# Minibinder design against a Pseudomonas lysozyme inhibitor

A proline stood out in the site on this Pseudomonas lysozyme inhibitor, capping a hydrophobic stretch of loop between two helices. The binder facing it was a 65-residue protein with three helices. All structures and outcomes here were computed, and none came from a binding experiment.

Target sequence: MKLTPSLLLGTLFTCCALQATAADQYLPDLVQKAPYKAAYAKMLVLPEWISQAKGTATPLRKVKLGDDTVLVGNVCKPHDCKDNQLVVVFNAKGTQSWGLLATREDSDGAFEKHYLGSPSEAVRALLETTFERDNPDD

Starting binder: MTKLEKANELFKEKAKYNVEVILKLQKEFDEYLEKNGYEDKPQSKMADYLFEFLKEKGLIDESDI

Modelled complex:
Amino acid sequence: MKLTPSLLLGTLFTCCALQATAADQYLPDLVQKAPYKAAYAKMLVLPEWISQAKGTATPLRKVKLGDDTVLVGNVCKPHDCKDNQLVVVFNAKGTQSWGLLATREDSDGAFEKHYLGSPSEAVRALLETTFERDNPDD
Amino acid sequence: MTKLEKANELFKEKAKYNVEVILKLQKEFDEYLEKNGYEDKPQSKMADYLFEFLKEKGLIDESDI
């Protein structure tokens, strides 16, 4: 009868592999690094949750946009996340960024949308679809 | 173009798109918001506060708004 400790080792390896997902990166961490810090600063100026990307975020995503691969991230205002959201796109080199700031006074209202960094039509569309994906009922 | 988009572009223009100047002015703007108790105000007010801040710094006048 061979009930082996091999089953426990397999479980431990799986847990370690999940912990190795440090490849998950977030906008608040990214904007502390060159060249993203400079690109982000040139895109916007506004309260600290925006200018420092201090808030709640989901993992950065790589998205193909034409021949380019862009990096898409987000951050939302602490304690008011649903009503105050920022979507950000970086070019492949991290030297330029563009944003969609969506804010509203309360959750029953329409978002006011602000486009930052003068995004092209293609980048603007990506910002919009990213926002709609995160806000399917809005 | 929204008021906030205009205020954001004007801020960067007056900083001459220089990253070190932008970062310094952003820090000063955060201090301005704190000093005046504006940190908890709705985001819809931020363009007005930014215009007020830039005027206080002598970077713009009413004709820029």

At the start, the binder's first two helices lay along the target's Ala38 to Glu48, including that proline, Pro47. Its N-terminal end met target His114 and Tyr115, and its third helix reached target Thr103 and Glu105. Each trial mutated the current lead, the best binder up to that point, and was compared with it.

## Trial 1

Phe11 to Met with Gln26 to Asp was expected to weaken the complex. In the first helix, Phe11 had rested on target Val45, whereas Met only grazed target Leu44. In the second, Gln26 had hydrogen-bonded to the target's Leu44 backbone and leaned on Val45. The shorter Asp bonded to target Ser51 and met Leu46 instead. Either loss of hold on the loop could have mattered.

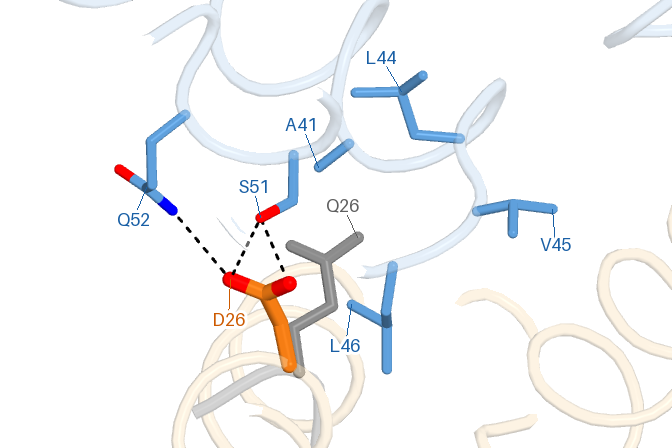
Gln26 to Asp near target Leu44, Val45 and Ser51, with the old side chain gray, the new one orange and target residues blue. These views use one predicted model apiece and draw its polar contacts as dashes; the description keeps to bonds found in a majority of the models.

## Trial 2

Given Glu5 to Asp, Glu9 to Asp and Phe11 to Leu, the variant was expected to fall far short of the current lead. No reliable bound arrangement emerged. Glu5 had lain against target His114 and Tyr115, hydrogen-bonding to the latter's backbone, while Glu9 only skimmed target Gly117 and Ser118. Asp is shorter and less suited to helices than Glu, so the first helix may have lost both reach and stability. The part played by Leu11 was unclear.

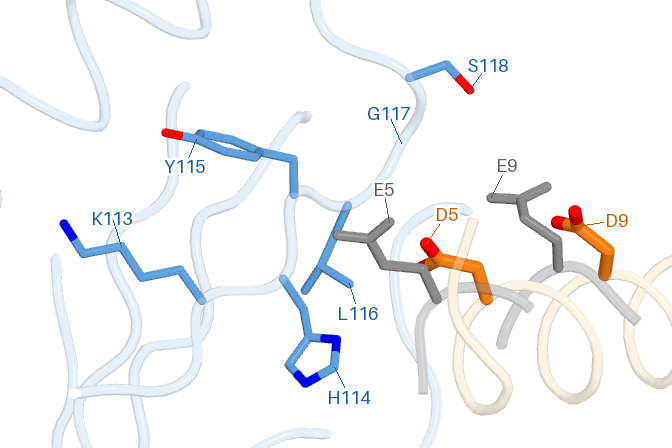
Glu5 to Asp and Glu9 to Asp beside the target stretch from Lys113 to Ser118.

## Trial 3

Predicted affinity after Glu5 to Pro and Gln26 to Met stood far below that of the current lead, and the model could not place the binder with confidence. Neither new side chain could be expected to reproduce the old hydrogen bonds to the target backbone, from Glu5 at Tyr115 and from Gln26 at Leu44.

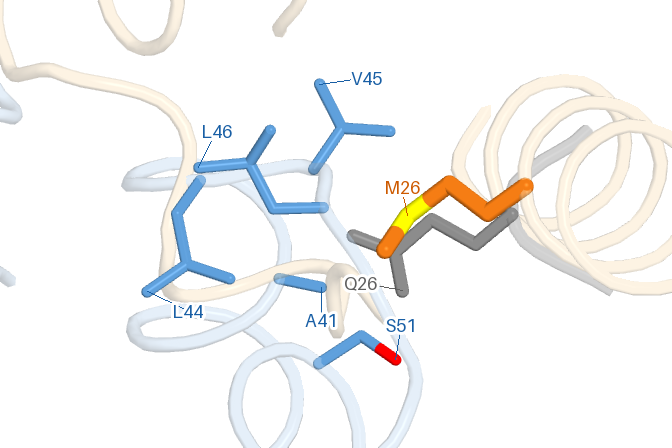
Gln26 to Met, laid onto the earlier design's pose, near target Leu44, Val45 and Ser51.

## Trial 4

With Glu34 to Lys and Gln43 to Met, predicted affinity increased. Gln43, in the third helix, had packed against target Thr103. Met kept that contact and added target Pro47 and Ile50, nonpolar surfaces that plausibly suited it. Glu34 had no stable partner, and Lys only brushed target Glu48, though its charge was complementary. Both mutations were carried forward.

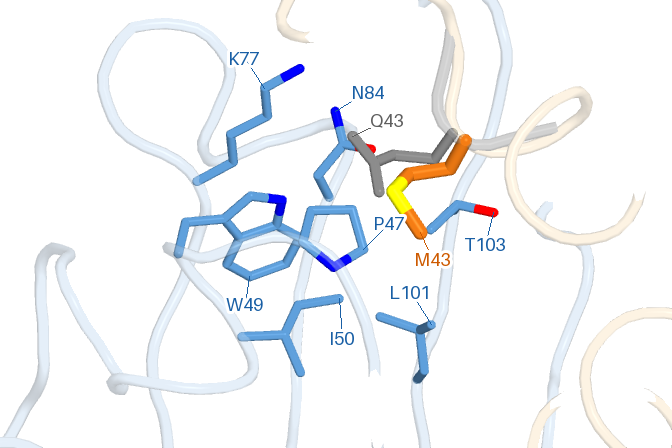
Gln43 to Met among target Pro47, Ile50 and Thr103.

## Trial 5

Lys12 to Tyr with Leu50 to Ile was expected to loosen the complex. Lys12, in the first helix, had hydrogen-bonded to the backbone of target Lys42 and Met43. Tyr bonded to the backbone of Ala41, Leu44 and Val45 instead and packed more broadly. Position 50 stayed at the fringe of the target loop, and binder Gln26 lost its packing on target Ser51. The contacts offered no clear explanation.

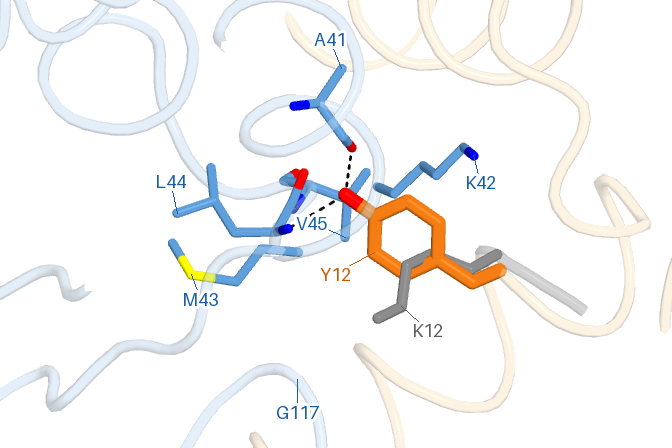
Lys12 to Tyr beside target Ala41 to Val45.

## Trial 6

Given Leu4 to Ile and Leu33 to Val, the variant was expected to roughly equal the current lead, which was retained. Ile4 kept Leu's contacts with target Leu46 and His114 and added Leu101. At the end of the second helix, the shorter Val33 no longer reached target Pro47. The changes may have offset each other, or both mattered little.

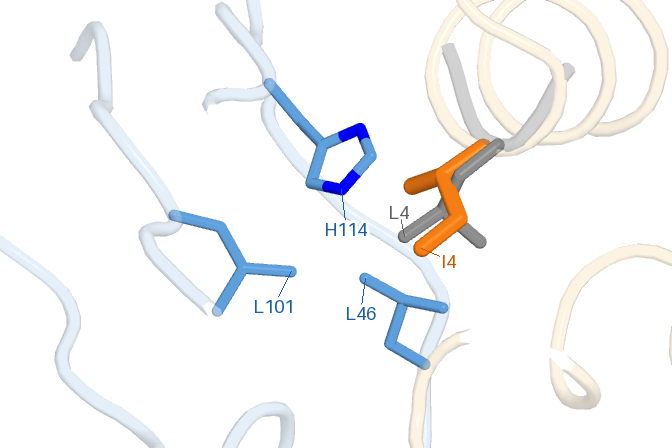
Leu4 to Ile near target Leu46, Leu101 and His114.

## Trial 7

Computed affinity after Leu4 to Val, Phe11 to Ala and Asp30 to Asn stood above that of the current lead, and all three were carried forward. Val4 gave up target Leu46 but stayed on His114. Ala11 still touched target Val45, suggesting that the ring was dispensable.

Asp30, in the second helix, had hydrogen-bonded to the target's Glu48 backbone. Asn kept that bond, added one to the Leu46 backbone and packed on Pro47. An amide can donate to a carbonyl and puts no negative charge beside Glu48, a plausible advantage that was not tested alone. Binder Met43 also gained contact with target Leu101, and binder Leu50 with target Val45.

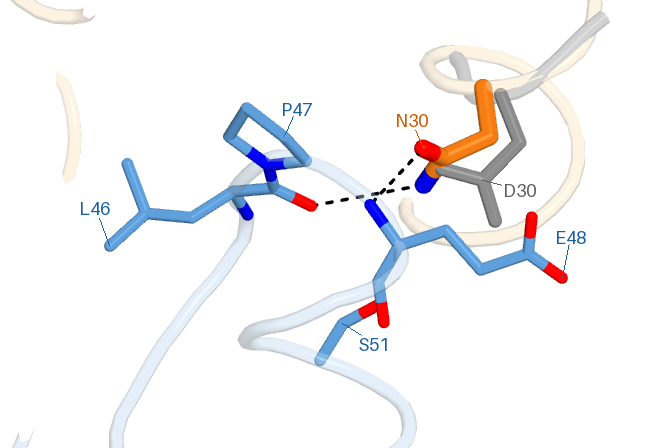
Asp30 to Asn beside target Leu46, Pro47 and Glu48.

## Trial 8

With Glu5 to Pro, Val19 to Thr and Ser44 to Asp, predicted affinity decreased sharply, and no dependable complex was obtained. Each mutation carried a risk. Pro removed the side chain that had bonded to target Tyr115, and Thr made the contact with target Ala38 and Lys42 more polar. Asp put an acid where Ser had hydrogen-bonded to the acidic target Glu105.

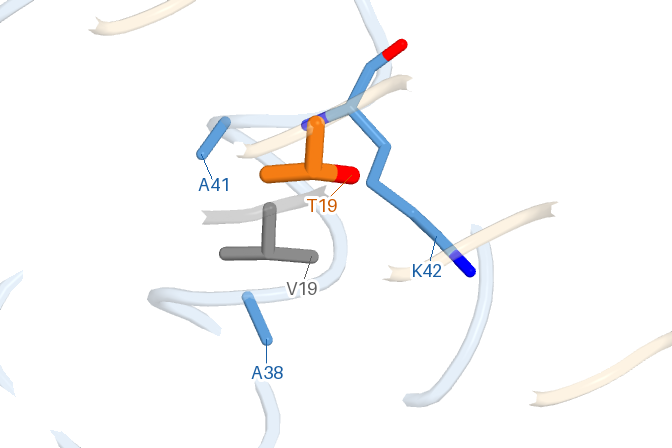
Val19 to Thr, laid onto the earlier design's pose, near target Ala38, Ala41 and Lys42.

## Trial 9

Leu25 to Ala with Met43 to Phe was expected to leave the complex about as strong, so the current lead stayed. Position 25 barely reached target Val45 in either form. Phe43 covered the same target residues as Met (Pro47, Ile50, Leu101 and Thr103), so this patch seemed to accept a ring as well as a flexible chain. Binder Glu39 no longer sat near the like-charged target Glu48, with no evident net benefit.

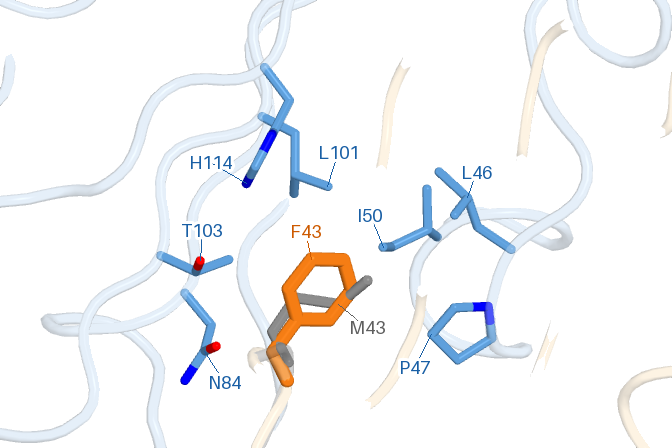
Met43 to Phe among target Pro47, Ile50, Leu101 and Thr103.

## Trial 10

Given Val4 to Met and Met46 to Trp, the variant was expected to bind less well than the current lead. Met4 regained target Leu46 while keeping His114, and Trp46 sat on target Pro47 as Met had. Binder Met43 lost target Leu101, so the added bulk may have nudged the third helix, although binder Glu39 also moved clear of target Glu48.

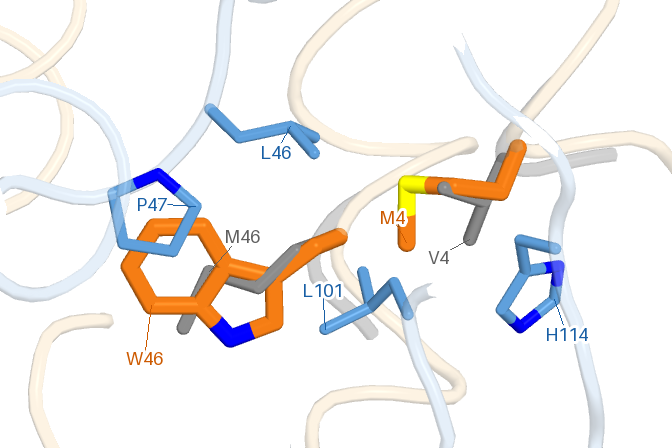
Val4 to Met and Met46 to Trp near target Leu46, Pro47, Leu101 and His114.

## Trial 11

Modelled affinity after Gln26 to Ile and Pro42 to Phe stood far below that of the current lead, with no trustworthy placement of the binder. Ile could not supply Gln's hydrogen bond to the target's Leu44 backbone. Pro42 had rested on target Glu105 from the loop before the third helix, and replacing it may also have reshaped that turn.

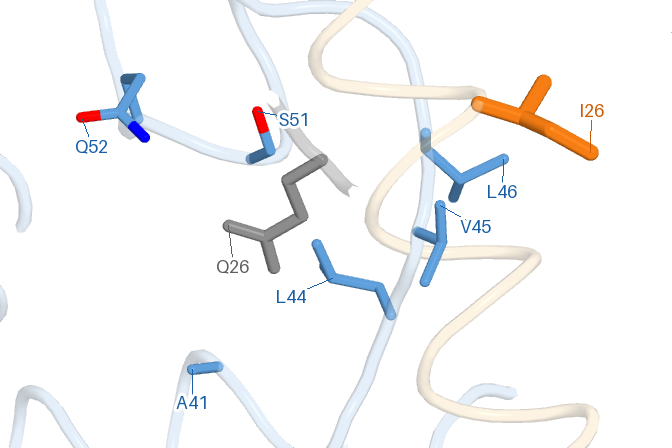
Gln26 to Ile, laid onto the earlier design's pose, near target Leu44, Val45 and Ser51.

## Trial 12

With Met46 to Leu and Leu50 to Arg, predicted affinity dropped steeply, and the binding mode was left unresolved. These third-helix residues had packed on target Pro47 and Val45, respectively. A charged Arg against the nonpolar loop seemed the likelier problem, but the branching of Leu46 could have contributed.

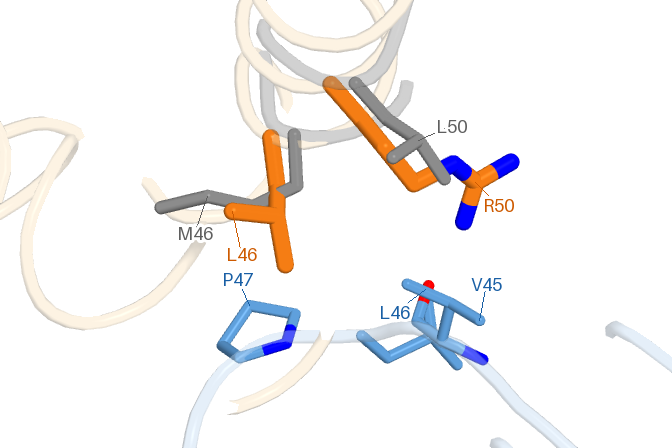
Met46 to Leu and Leu50 to Arg, laid onto the earlier design's pose, beside target Val45, Leu46 and Pro47.

## Trial 13

Ala11 to Val, Met43 to Glu and Met46 to Gln were together expected to weaken the complex greatly. Val11 stayed on target Val45, and Gln46 on Pro47. Glu43 kept target Thr103 but left Pro47, Ile50 and Leu101, hydrogen-bonding to Trp49 and forming a salt bridge with Lys77. These polar links apparently did not repay the lost hydrophobic cover. Binder Asn30 also lost its bond to target Leu46, and binder Lys12 its packing on target Met43.

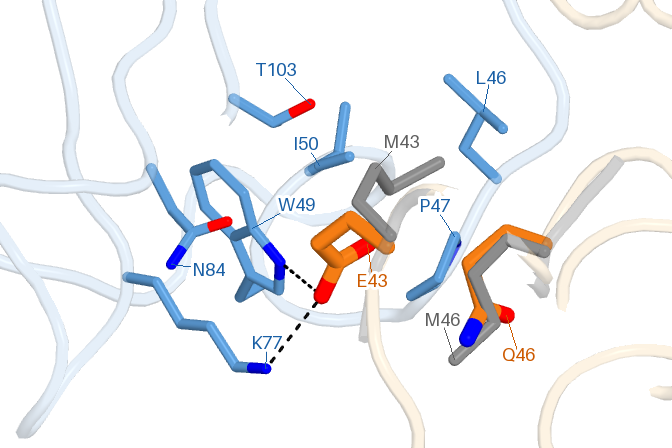
Met43 to Glu and Met46 to Gln near target Pro47, Trp49, Ile50 and Lys77.

## Trial 14

Given Ile22 to Glu and Leu23 to Arg, the variant was expected to trail the current lead by a wide margin. These second-helix residues had packed on target Lys42 and Ala41, respectively. Glu22 made only glancing contact, and Arg23 came close to the like-charged target Lys37. Binder Asn30 again lost its bond to target Leu46. This face appeared to prefer nonpolar partners, even at the lysine.

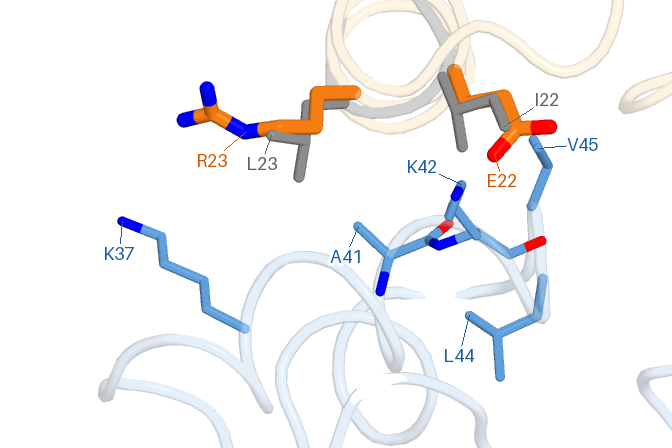
Ile22 to Glu and Leu23 to Arg near target Lys37, Ala41 and Lys42.

## Trial 15

Predicted affinity after Glu9 to Arg, Gln26 to Glu and Phe29 to Tyr stood below that of the current lead. Arg9 had no lasting target contact. Glu26 bonded to target Ser51 and Gln52 in place of the Leu44 backbone, perhaps because a carboxylate cannot donate to a carbonyl. Tyr29 shifted from target Leu46 and Pro47 to Val45 and Leu46, and binder Leu50 lost its packing on target Val45.

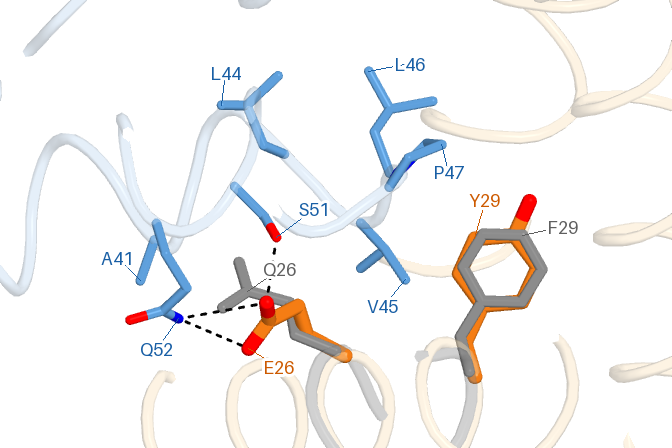
Gln26 to Glu and Phe29 to Tyr near target Leu44 to Pro47, Ser51 and Gln52.

## Trial 16

With Ile22 to Met and Asp64 to Glu, computed affinity rose, and both were kept. Ile22 had packed on target Lys42, and the longer Met reached Leu44 and Val45 as well. Binder Leu25 settled on target Val45, while binder Lys12 lost its bond to the target's Lys42 backbone. Position 64 had no steady target contact in either form, making Met22 the likelier cause, though it was not tested alone.

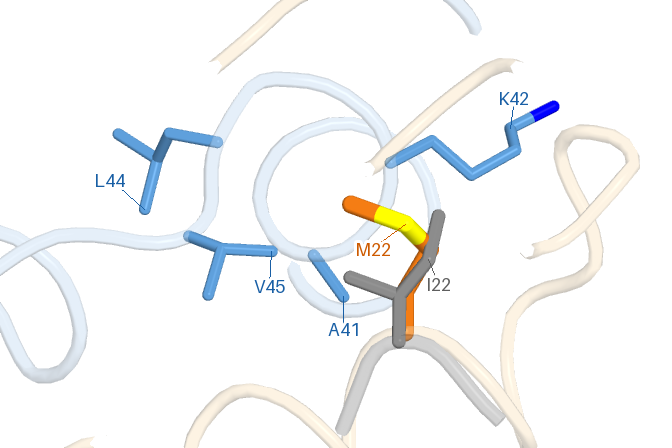
Ile22 to Met beside target Lys42, Leu44 and Val45.

## Final design and site preferences

The trial 16 variant was the best overall, with a confidently modelled interface and far better predicted binding than the start. It carried Leu4 to Val, Phe11 to Ala, Ile22 to Met, Asp30 to Asn, Glu34 to Lys, Gln43 to Met and Asp64 to Glu.

Final binder: MTKVEKANELAKEKAKYNVEVMLKLQKEFNEYLKKNGYEDKPMSKMADYLFEFLKEKGLIDESEI

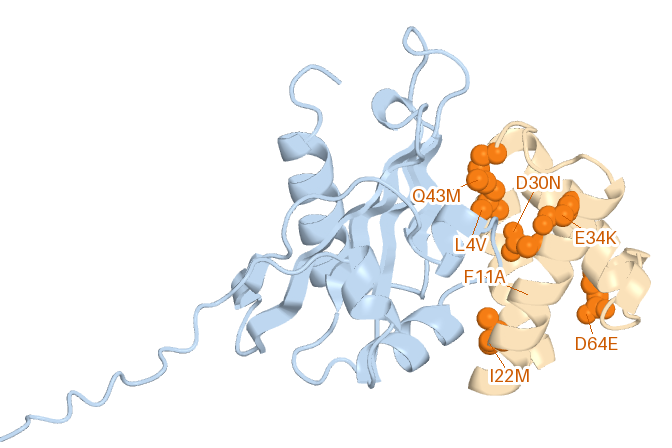
The final complex, with the target pale blue, the binder pale orange and side chains that differ from the start as orange spheres.

The predictions favored nonpolar cover for the target's Leu44 to Pro47 loop, supplied by binder Ala11, Met22, Leu25, Phe29, Leu33, Met46 and Leu50. They also favored Met or Phe at binder position 43, facing target Pro47, Leu101 and Thr103, and nonpolar residues at 19 and 23, facing the target's Ala38 to Lys42 helix.

The target's exposed backbone appeared to suit neutral amides, namely binder Asn8, Gln26 and Asn30. At the edges, binder Thr2 and Glu5 held target His114 and Tyr115, and binder Ser44 bonded to target Glu105.

Every variant that replaced binder Glu5 or Gln26 was predicted to bind less well, as were those with a charge at 22, 23, 43 or 50. These changes always came with others, so the individual blame was inferred. On that evidence, the predictions favored keeping the backbone hydrogen bonds and avoiding charged side chains on the hydrophobic patches, even where a salt bridge was available.